# Fitting a minibinder to a DUF4431 protein

The target was a DUF4431 domain-containing protein from Methylobacteriaceae. The starting design was a 77-residue helical minibinder with no settled position against it in the model. Every structure and binding effect described here was computed, and none was measured.

Target sequence: MRGRMARLWLALAVAVSSSAAMAGAAAAPCYRYTERLTFSGTLAIKTYPGPPNYESVAQGDRPETVLVLLLPKPVCIEANKADASGLDEAVSGVRAVQLAATRKQLGVSSGQKVRVSGTVFAAHTGHHHTPIVMSEVKAEEAR

Starting binder: MTIEKLIELLKYVMKKIFDKRDKEKQEKAIKNILEKLNTMPEEEQAEFLRQQAIKMAYSEGDEKERAKQLELIKELA

The predicted pose of the binder on its target:
């Protein structure tokens, strides 16, 4: 049933996709976990409490030093309902993104304005110090 | 490679990245993945589990441990 309708609906879907593309140009900035995302911001090196309790270095937790991209404006990410784990929840007000990368890998310096791309996931362990974390990070040429 | 061994691999990876305070979140994620697994054709199940294990390994914050987990997933492919 859907296959036969798909040809007719594909023609209508192409027209709707054209309309959606124009509407997409006006859309709010909520991103999707299912896409490779690109963010611009200021690179920072941050140290957070790590294992075993992720609460206080002064009380014996190991420090964890991570690379964080500081965003100039807050962003939001829509929930990924196709995520089988259920971990990729909707998040909003995101101003910082932990990068699963090193400065050496990216060829960048702390305090530098950078443009990076990667795939993101929602924080779900103590190792994740920002609401979303970017993996498979690539530095993009600034324009 | 049997589905049972892939499930064991997934659980191992998730146990390494979740600490004791995240146990409820870990158990819920495993339950959700297994429920999804039960809805798919048998021939898709192994690759689905492999991809879930890869996704979980990428949430490991320690680069050395992440590389170890990804290597284990490759060996069981």
């Amino acid at each position: 049933m859907r296959g036969r309708m798909a040809r007719l609906w594909l023609a209508l879907a192409v027209a709707v996709s054209s309309s959606a593309a124009m509407a997409g140009a006006a859309a709010a900035p909520c991103y999707r976990y299912t896409e490779r995302l690109t963010f611009s911001g200021t690179l920072a090196i941050k140290t957070y409490p790590g294992p075993p309790n992720y609460e206080s270095v002064a009380q014996g937790d190991r420090p964890e030093t991570v690379l964080v991209l500081l965003l100039p404006k807050p962003v939001c990410i829509e929930a990924n309902k196709a995520d089988a784990s259920g971990l990729d929840e909707a998040v909003s007000g995101v101003r910082a993104v932990q990068l699963a990368a090193t400065r050496k890998q990216l060829g960048v310096s702390s305090g530098q304005k950078v443009r990076v791309s990667g795939t993101v996931f929602a924080a779900h362990t103590g190792h994740h110090h920002t609401p979303i974390v970017m993996s498979e990070v690539k530095a993009e040429e600034a324009r | 490679m049997t589905i049972e061994k892939l499930i064991e691999l997934l659980k191992y990876v998730m146990k390494k990245i979740f600490d004791k305070r995240d146990k409820e979140k870990q158990e819920k994620a495993i339950k959700n993945i297994l429920e999804k697994l039960n809805t798919m054709p048998e021939e898709e199940q192994a690759e689905f589990l492999r991809q879930q294990a890869i996704k979980m390994a990428y949430s490991e914050g320690d680069e050395k441990e992440r590389a170890k987990q990804l290597e284990l997933i490759k060996e069981l492919a």

Each step mutated the best binder so far, called the incumbent, and was compared with it.

## Step 1: S59D

S59D put a negative charge in the binder's third helix, where Ser59 had no assignable partner. The mutation was predicted to be harmless but no help. The placement stayed uncertain, and the starting design remained the incumbent.

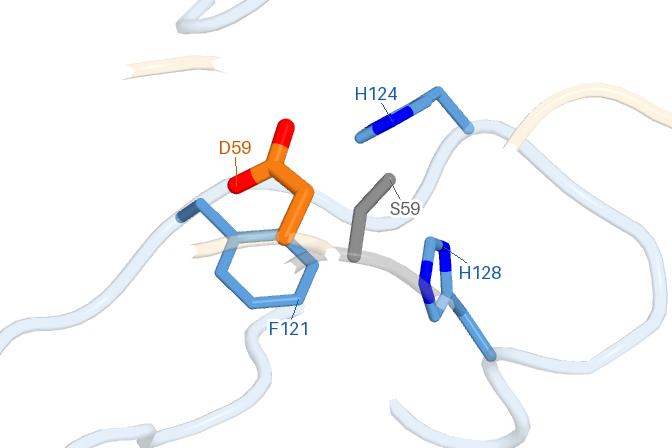
S59D near target Phe121, His124 and His128, with the old side chain gray, the new one orange and target residues blue. Here and below, any dashes link polar atoms that lie close in one sampled model; the text counts only contacts that most of the models share.

## Step 2: F18L

F18L replaced an aromatic ring in a binder loop, its contacts still unknown, with a smaller branched chain. Predicted affinity was lower. With neither version reliably docked, no particular contact could be blamed.

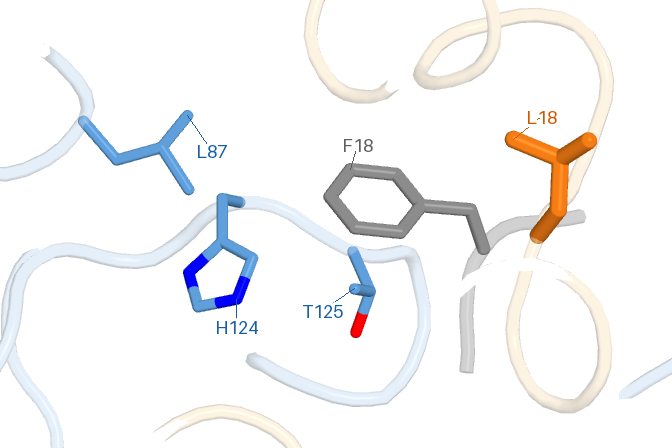
F18L beside target Leu87, His124 and Thr125.

## Step 3: I33Q, S59F and G61Q

These mutations made the binder's second helix more polar, added a ring to its third and gave the following loop an extra side chain. None of the old residues had a known partner. The variant was less likely to bind, by the model. It too lacked a dependable placement, and the three effects could not be separated.

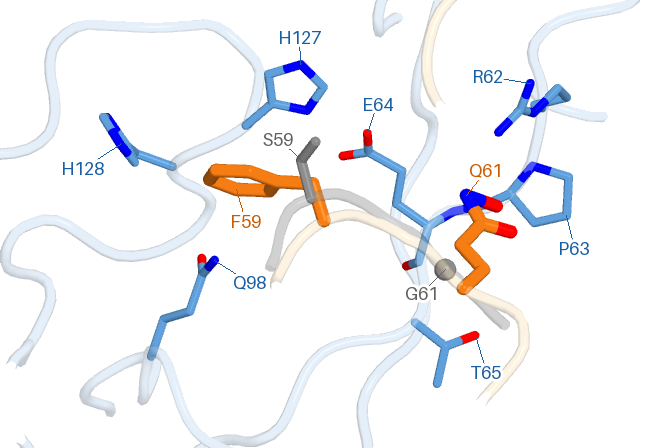
S59F and G61Q near target residues including Gln98, His127 and His128, with the old binder overlaid on the new pose.

## Step 4: A29L

A29L enlarged a small side chain in the binder's second helix, whose contacts were also undefined. This was expected to reduce affinity. Crowding was a possible cause, but the docking remained too uncertain to tell.

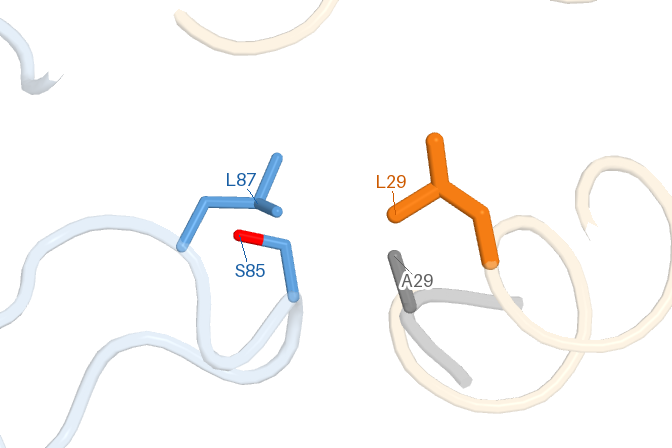
A29L next to target Ser85 and Leu87.

## Step 5: I17V and E63L

I17V shortened a side chain in the binder's first helix, and E63L removed a charge from its fourth. Neither site had an established contact. Predicted affinity was higher, and the pair became the incumbent.

The binder now had a defined position, with Val17 grazing target His124 and Thr125, and Leu63 resting on target Ala101. That small nonpolar contact may have helped, though neither mutation was tested alone.

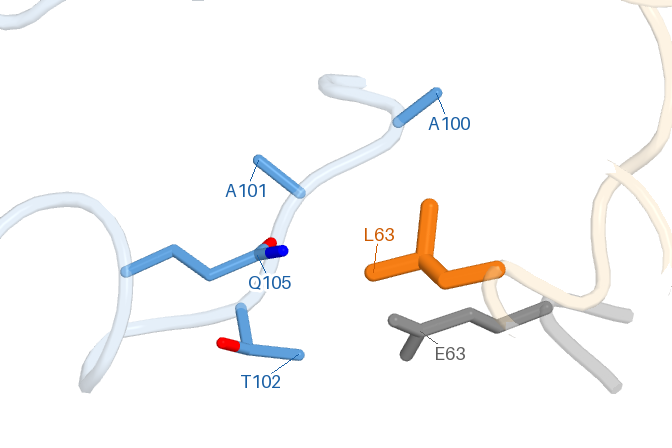
E63L with target Ala100, Ala101, Thr102 and Gln105.

## Step 6: Y58N

Tyr58, in the binder's third helix, lay against target Glu136. Shortening it with Y58N was expected to enhance affinity, and the mutation was kept. Asn58 formed a hydrogen bond to Glu136, suggesting that a compact amide suited this carboxylate better than a bulky ring.

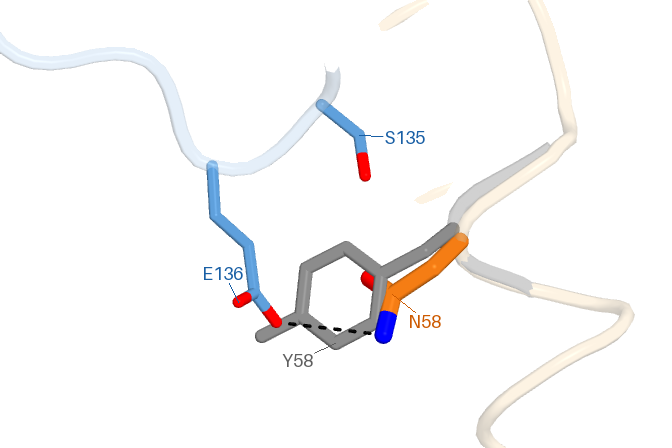
Y58N beside target Ser135 and Glu136.

## Step 7: M56F, E60S and L63E

In the binder's third helix, Met56 leaned on target Leu87. Binder Glu60, in the next loop, had no lasting partner, while Leu63 now met target Ala100 and Ala101. Together, M56F, E60S and the reversion L63E were predicted to be helpful, and all three were carried forward.

Phe56 covered target Ser85 as well as Leu87, Ser60 brushed Ala100, and Glu63 hydrogen-bonded to target Gln105. Broader packing and the new bond were both plausible contributors. Leucine at binder position 63 was evidently dispensable in this setting.

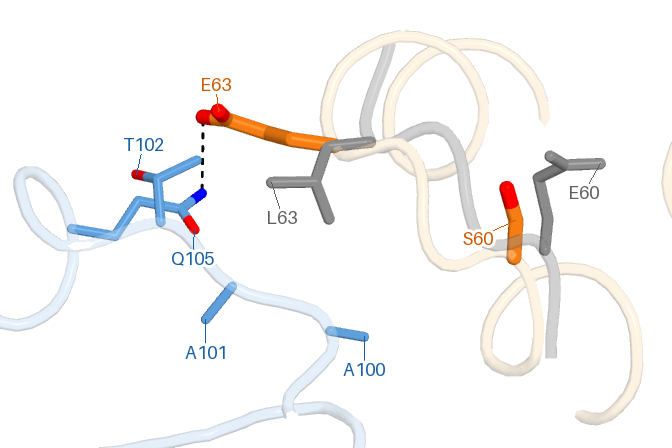
L63E and E60S near target Ala100, Ala101, Thr102 and Gln105.

## Step 8: F18V

The binder's Phe18 now sat against target His124 and Thr125. With F18V, predicted affinity was much lower.

Valine reached only Thr125, and binder Asn58 lost its bond to target Glu136. New contacts from binder Arg21 to the target's Tyr54 backbone and from binder Asp22 to target His124 did not compensate. The ring probably helped seat the binder against the histidine.

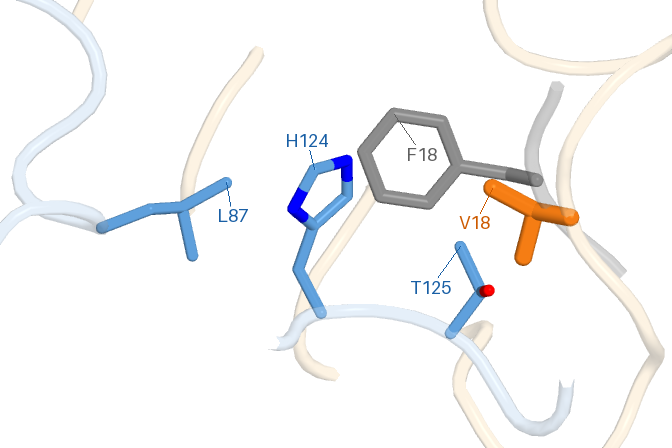
F18V with target Leu87, His124 and Thr125.

## Step 9: F18A

F18A cut the same binder ring, which spanned target His124 and Thr125, down to a methyl group. The mutation was predicted to be harmful. Alanine only skimmed Thr125, and the bond from binder Asn58 to target Glu136 vanished again. Lost ring packing was the likely cause, though the contacts did not explain why valine fared worse.

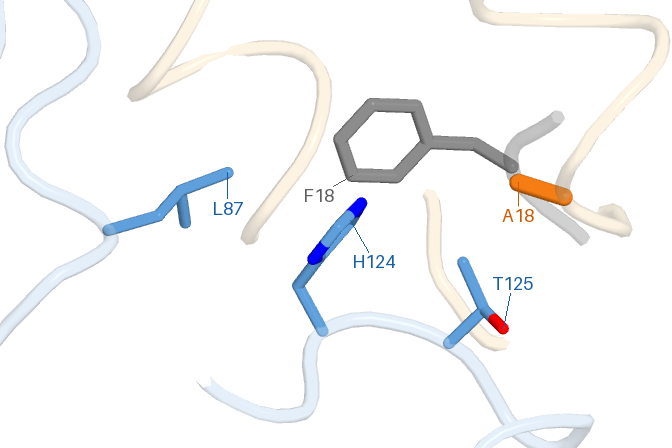
F18A with target Leu87, His124 and Thr125.

## Step 10: R66E

Arg66, in the binder's fourth helix, lay along target Ala100 and hydrogen-bonded to its backbone. The charge reversal R66E left the design far less likely to bind, by the model.

Glu66 found no stable partner, and binder Asp19 lost its packing against target Tyr54. Arginine's long reach and ability to donate to a backbone carbonyl probably mattered, since glutamate is shorter and normally accepts hydrogen bonds.

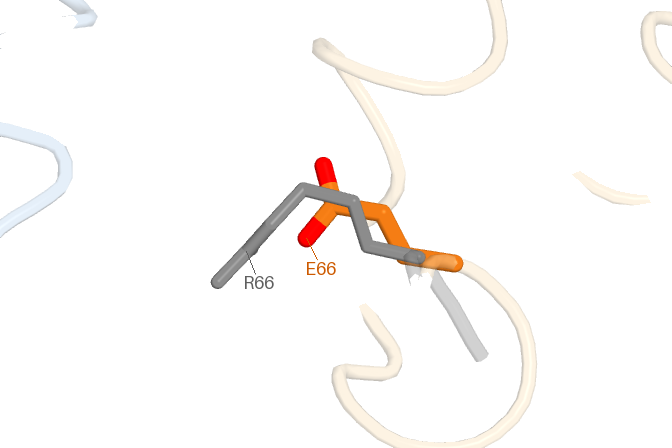
R66E, with the old binder overlaid on the new pose and no target residue near enough to draw.

## Step 11: F18S and N58L

F18S removed the binder's ring from target His124 and Thr125, while N58L replaced the amide bonded to target Glu136. The pair was expected to reduce affinity. Ser18 met only Thr125, and Leu58 touched Glu136 without a hydrogen bond. Either loss could have been responsible.

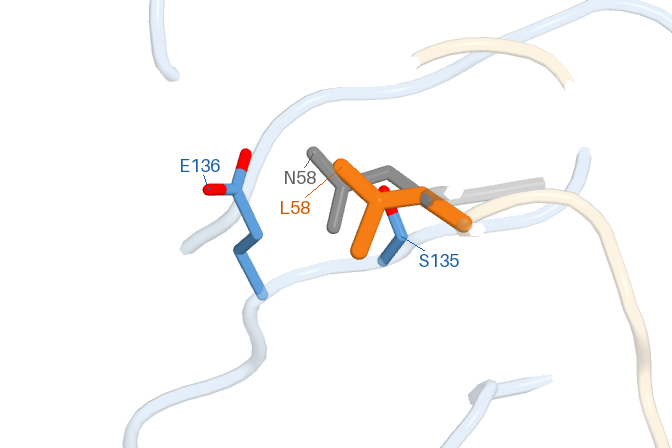
N58L beside target Ser135 and Glu136.

## Step 12: N58F

N58F changed only the binder asparagine that bonded to target Glu136. Predicted affinity fell. Phe58 spread across target Ser135 and Glu136 but could offer no side-chain hydrogen bond. As the tyrosine and leucine variants also suggested, this spot seemed to favor a small polar group over bulk.

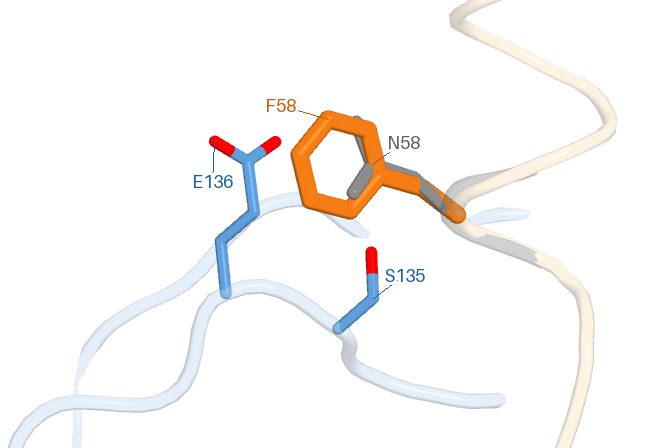
N58F beside target Ser135 and Glu136.

## Step 13: A29Y and R66G

Binder Ala29 nestled against target Ser85 and Leu87, and binder Arg66 held the target's Ala100 backbone. Combining A29Y with R66G was predicted to be harmful.

Tyr29 additionally reached target His124, but Gly66 had no lasting contact. Binder Lys25 lost target Leu87 and His124, and binder Ile33 lost target Ala84, while binder Lys55, Phe56 and Ser59 gained contacts. The tyrosine may have displaced its neighbors, although the missing arginine could also explain the decline.

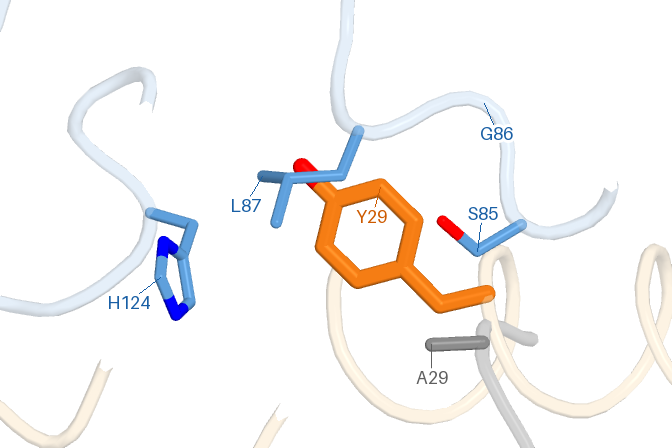
A29Y among target Ser85, Gly86, Leu87 and His124.

## Step 14: K15R and D22L

Lys15, in the binder's first helix, had no regular partner. Binder Asp22, in a loop, touched target Thr125 and hydrogen-bonded to the Gly126 backbone. K15R and D22L together were expected to reduce affinity sharply.

Arg15 stayed unengaged, and Leu22 kept only the Thr125 contact. Binder Phe56 gained target His124, but binder Asp19 and Asn58 lost their bonds to target Tyr54 and Glu136. Removing the aspartate seemed the likelier cause, though it was not tested alone.

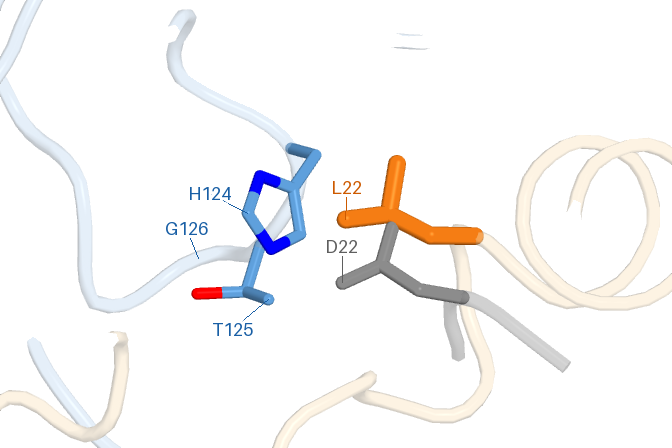
D22L near target His124, Thr125 and Gly126.

## Step 15: N32H

Asn32, in the binder's second helix, rested on target Ser85 and bonded to its backbone. After N32H, the design was less likely to bind, by the model. His32 preserved both interactions, and binder Ile33 even gained a backbone hydrogen bond with target Ala84, so the contacts did not account for the result.

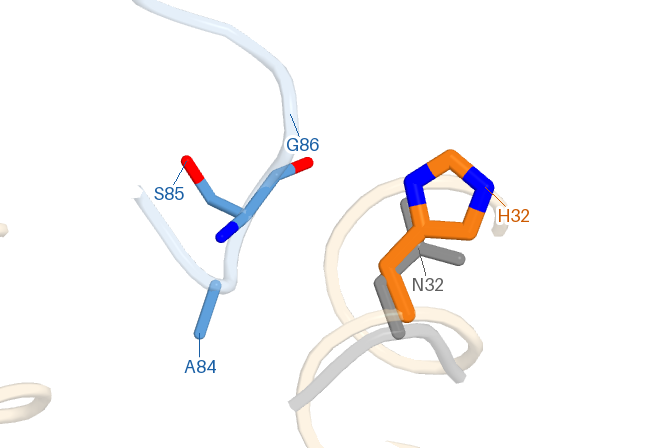
N32H against target Ala84, Ser85 and Gly86.

## Step 16: Q52R and F56K

In the binder's third helix, Gln52 just reached target Ala84, and Phe56 covered target Ser85 and Leu87. Q52R and F56K made both positions positively charged. Predicted affinity dropped steeply, and the binder no longer had a reliable placement. Putting a charge against greasy Leu87 may have been costly, but Arg52 could have contributed too.

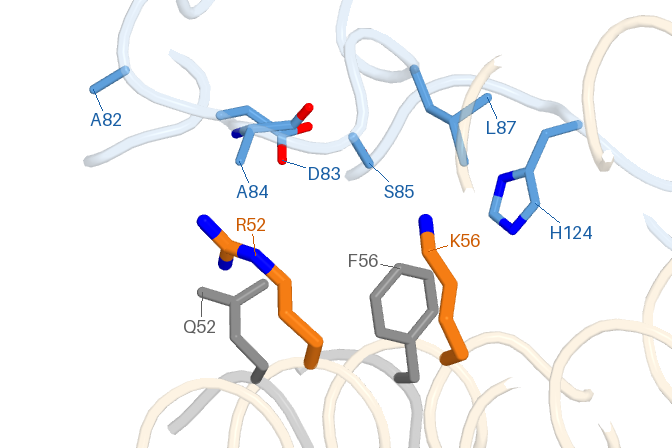
F56K and Q52R near target residues including Asp83, Ala84, Ser85 and Leu87.

## Step 17: G61T

Gly61, in the loop after the binder's third helix, made only glancing contact with target Ala100. G61T was expected to enhance affinity greatly and became the incumbent.

Thr61 lightly touched target Gln98, Ala100, His127 and His128. Such faint contacts hardly explained so large a gain. Threonine may also have steadied the loop, since it allows fewer backbone shapes than glycine.

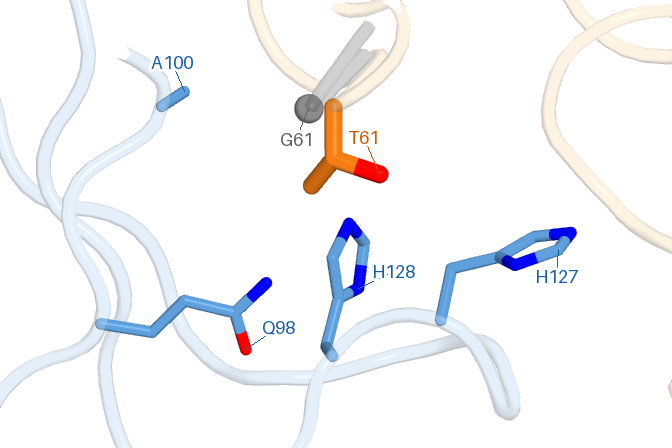
G61T among target Gln98, Ala100, His127 and His128.

## The resulting design

The best design carried I17V, M56F, Y58N, E60S and G61T, with position 63 back at glutamate. It had a confidently modelled interface and was far more likely to bind than the starting design, by the model.

Final binder: MTIEKLIELLKYVMKKVFDKRDKEKQEKAIKNILEKLNTMPEEEQAEFLRQQAIKFANSSTDEKERAKQLELIKELA

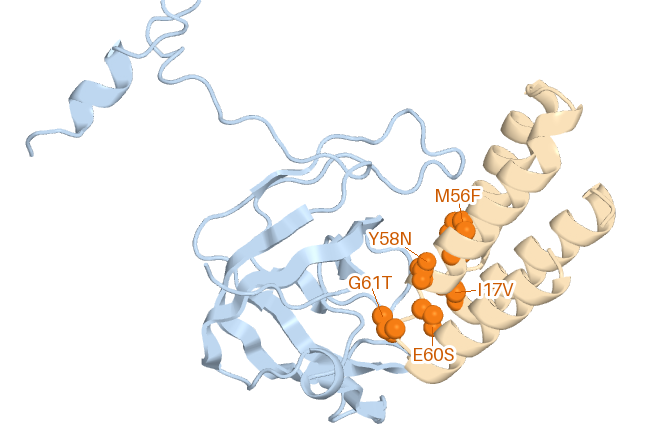
The whole final complex, with the target pale blue, the binder pale orange and side chains that differ from the start as orange spheres.

## What this target wants from a binder

The predictions favored covering the target's Ala84, Ser85 and Leu87 with largely nonpolar surface. The binder supplied this through a small Ala29, Ile33, the rings of Phe48 and Phe56, and the long chains of Lys25 and Lys36. Target His124 appeared to prefer an aromatic neighbor at binder position 18.

Polar contacts surrounded this packing. Binder Asn58 bonded to target Glu136 and, through its backbone, to Ser135. Binder Arg66, Asn32 and Arg21 reached the target backbone at Ala100, Ser85 and Asn53, respectively. Binder Asp19 bonded to target Tyr54, and binder Lys55 formed salt bridges with target Asp83 and Asp88, though Asp19, Arg21 and Lys55 were never varied. Binder Ser59 sat among target Phe121, His124 and His128, and the model strongly preferred threonine to glycine at nearby position 61.

Within the binder, the predictions argued against shrinking Phe18, replacing Arg66, enlarging Ala29, or putting histidine at 32 or a bulky hydrophobic residue at 58. On the weaker evidence of paired mutations, they also favored keeping Asp22 and avoiding positive charges at 52 and 56.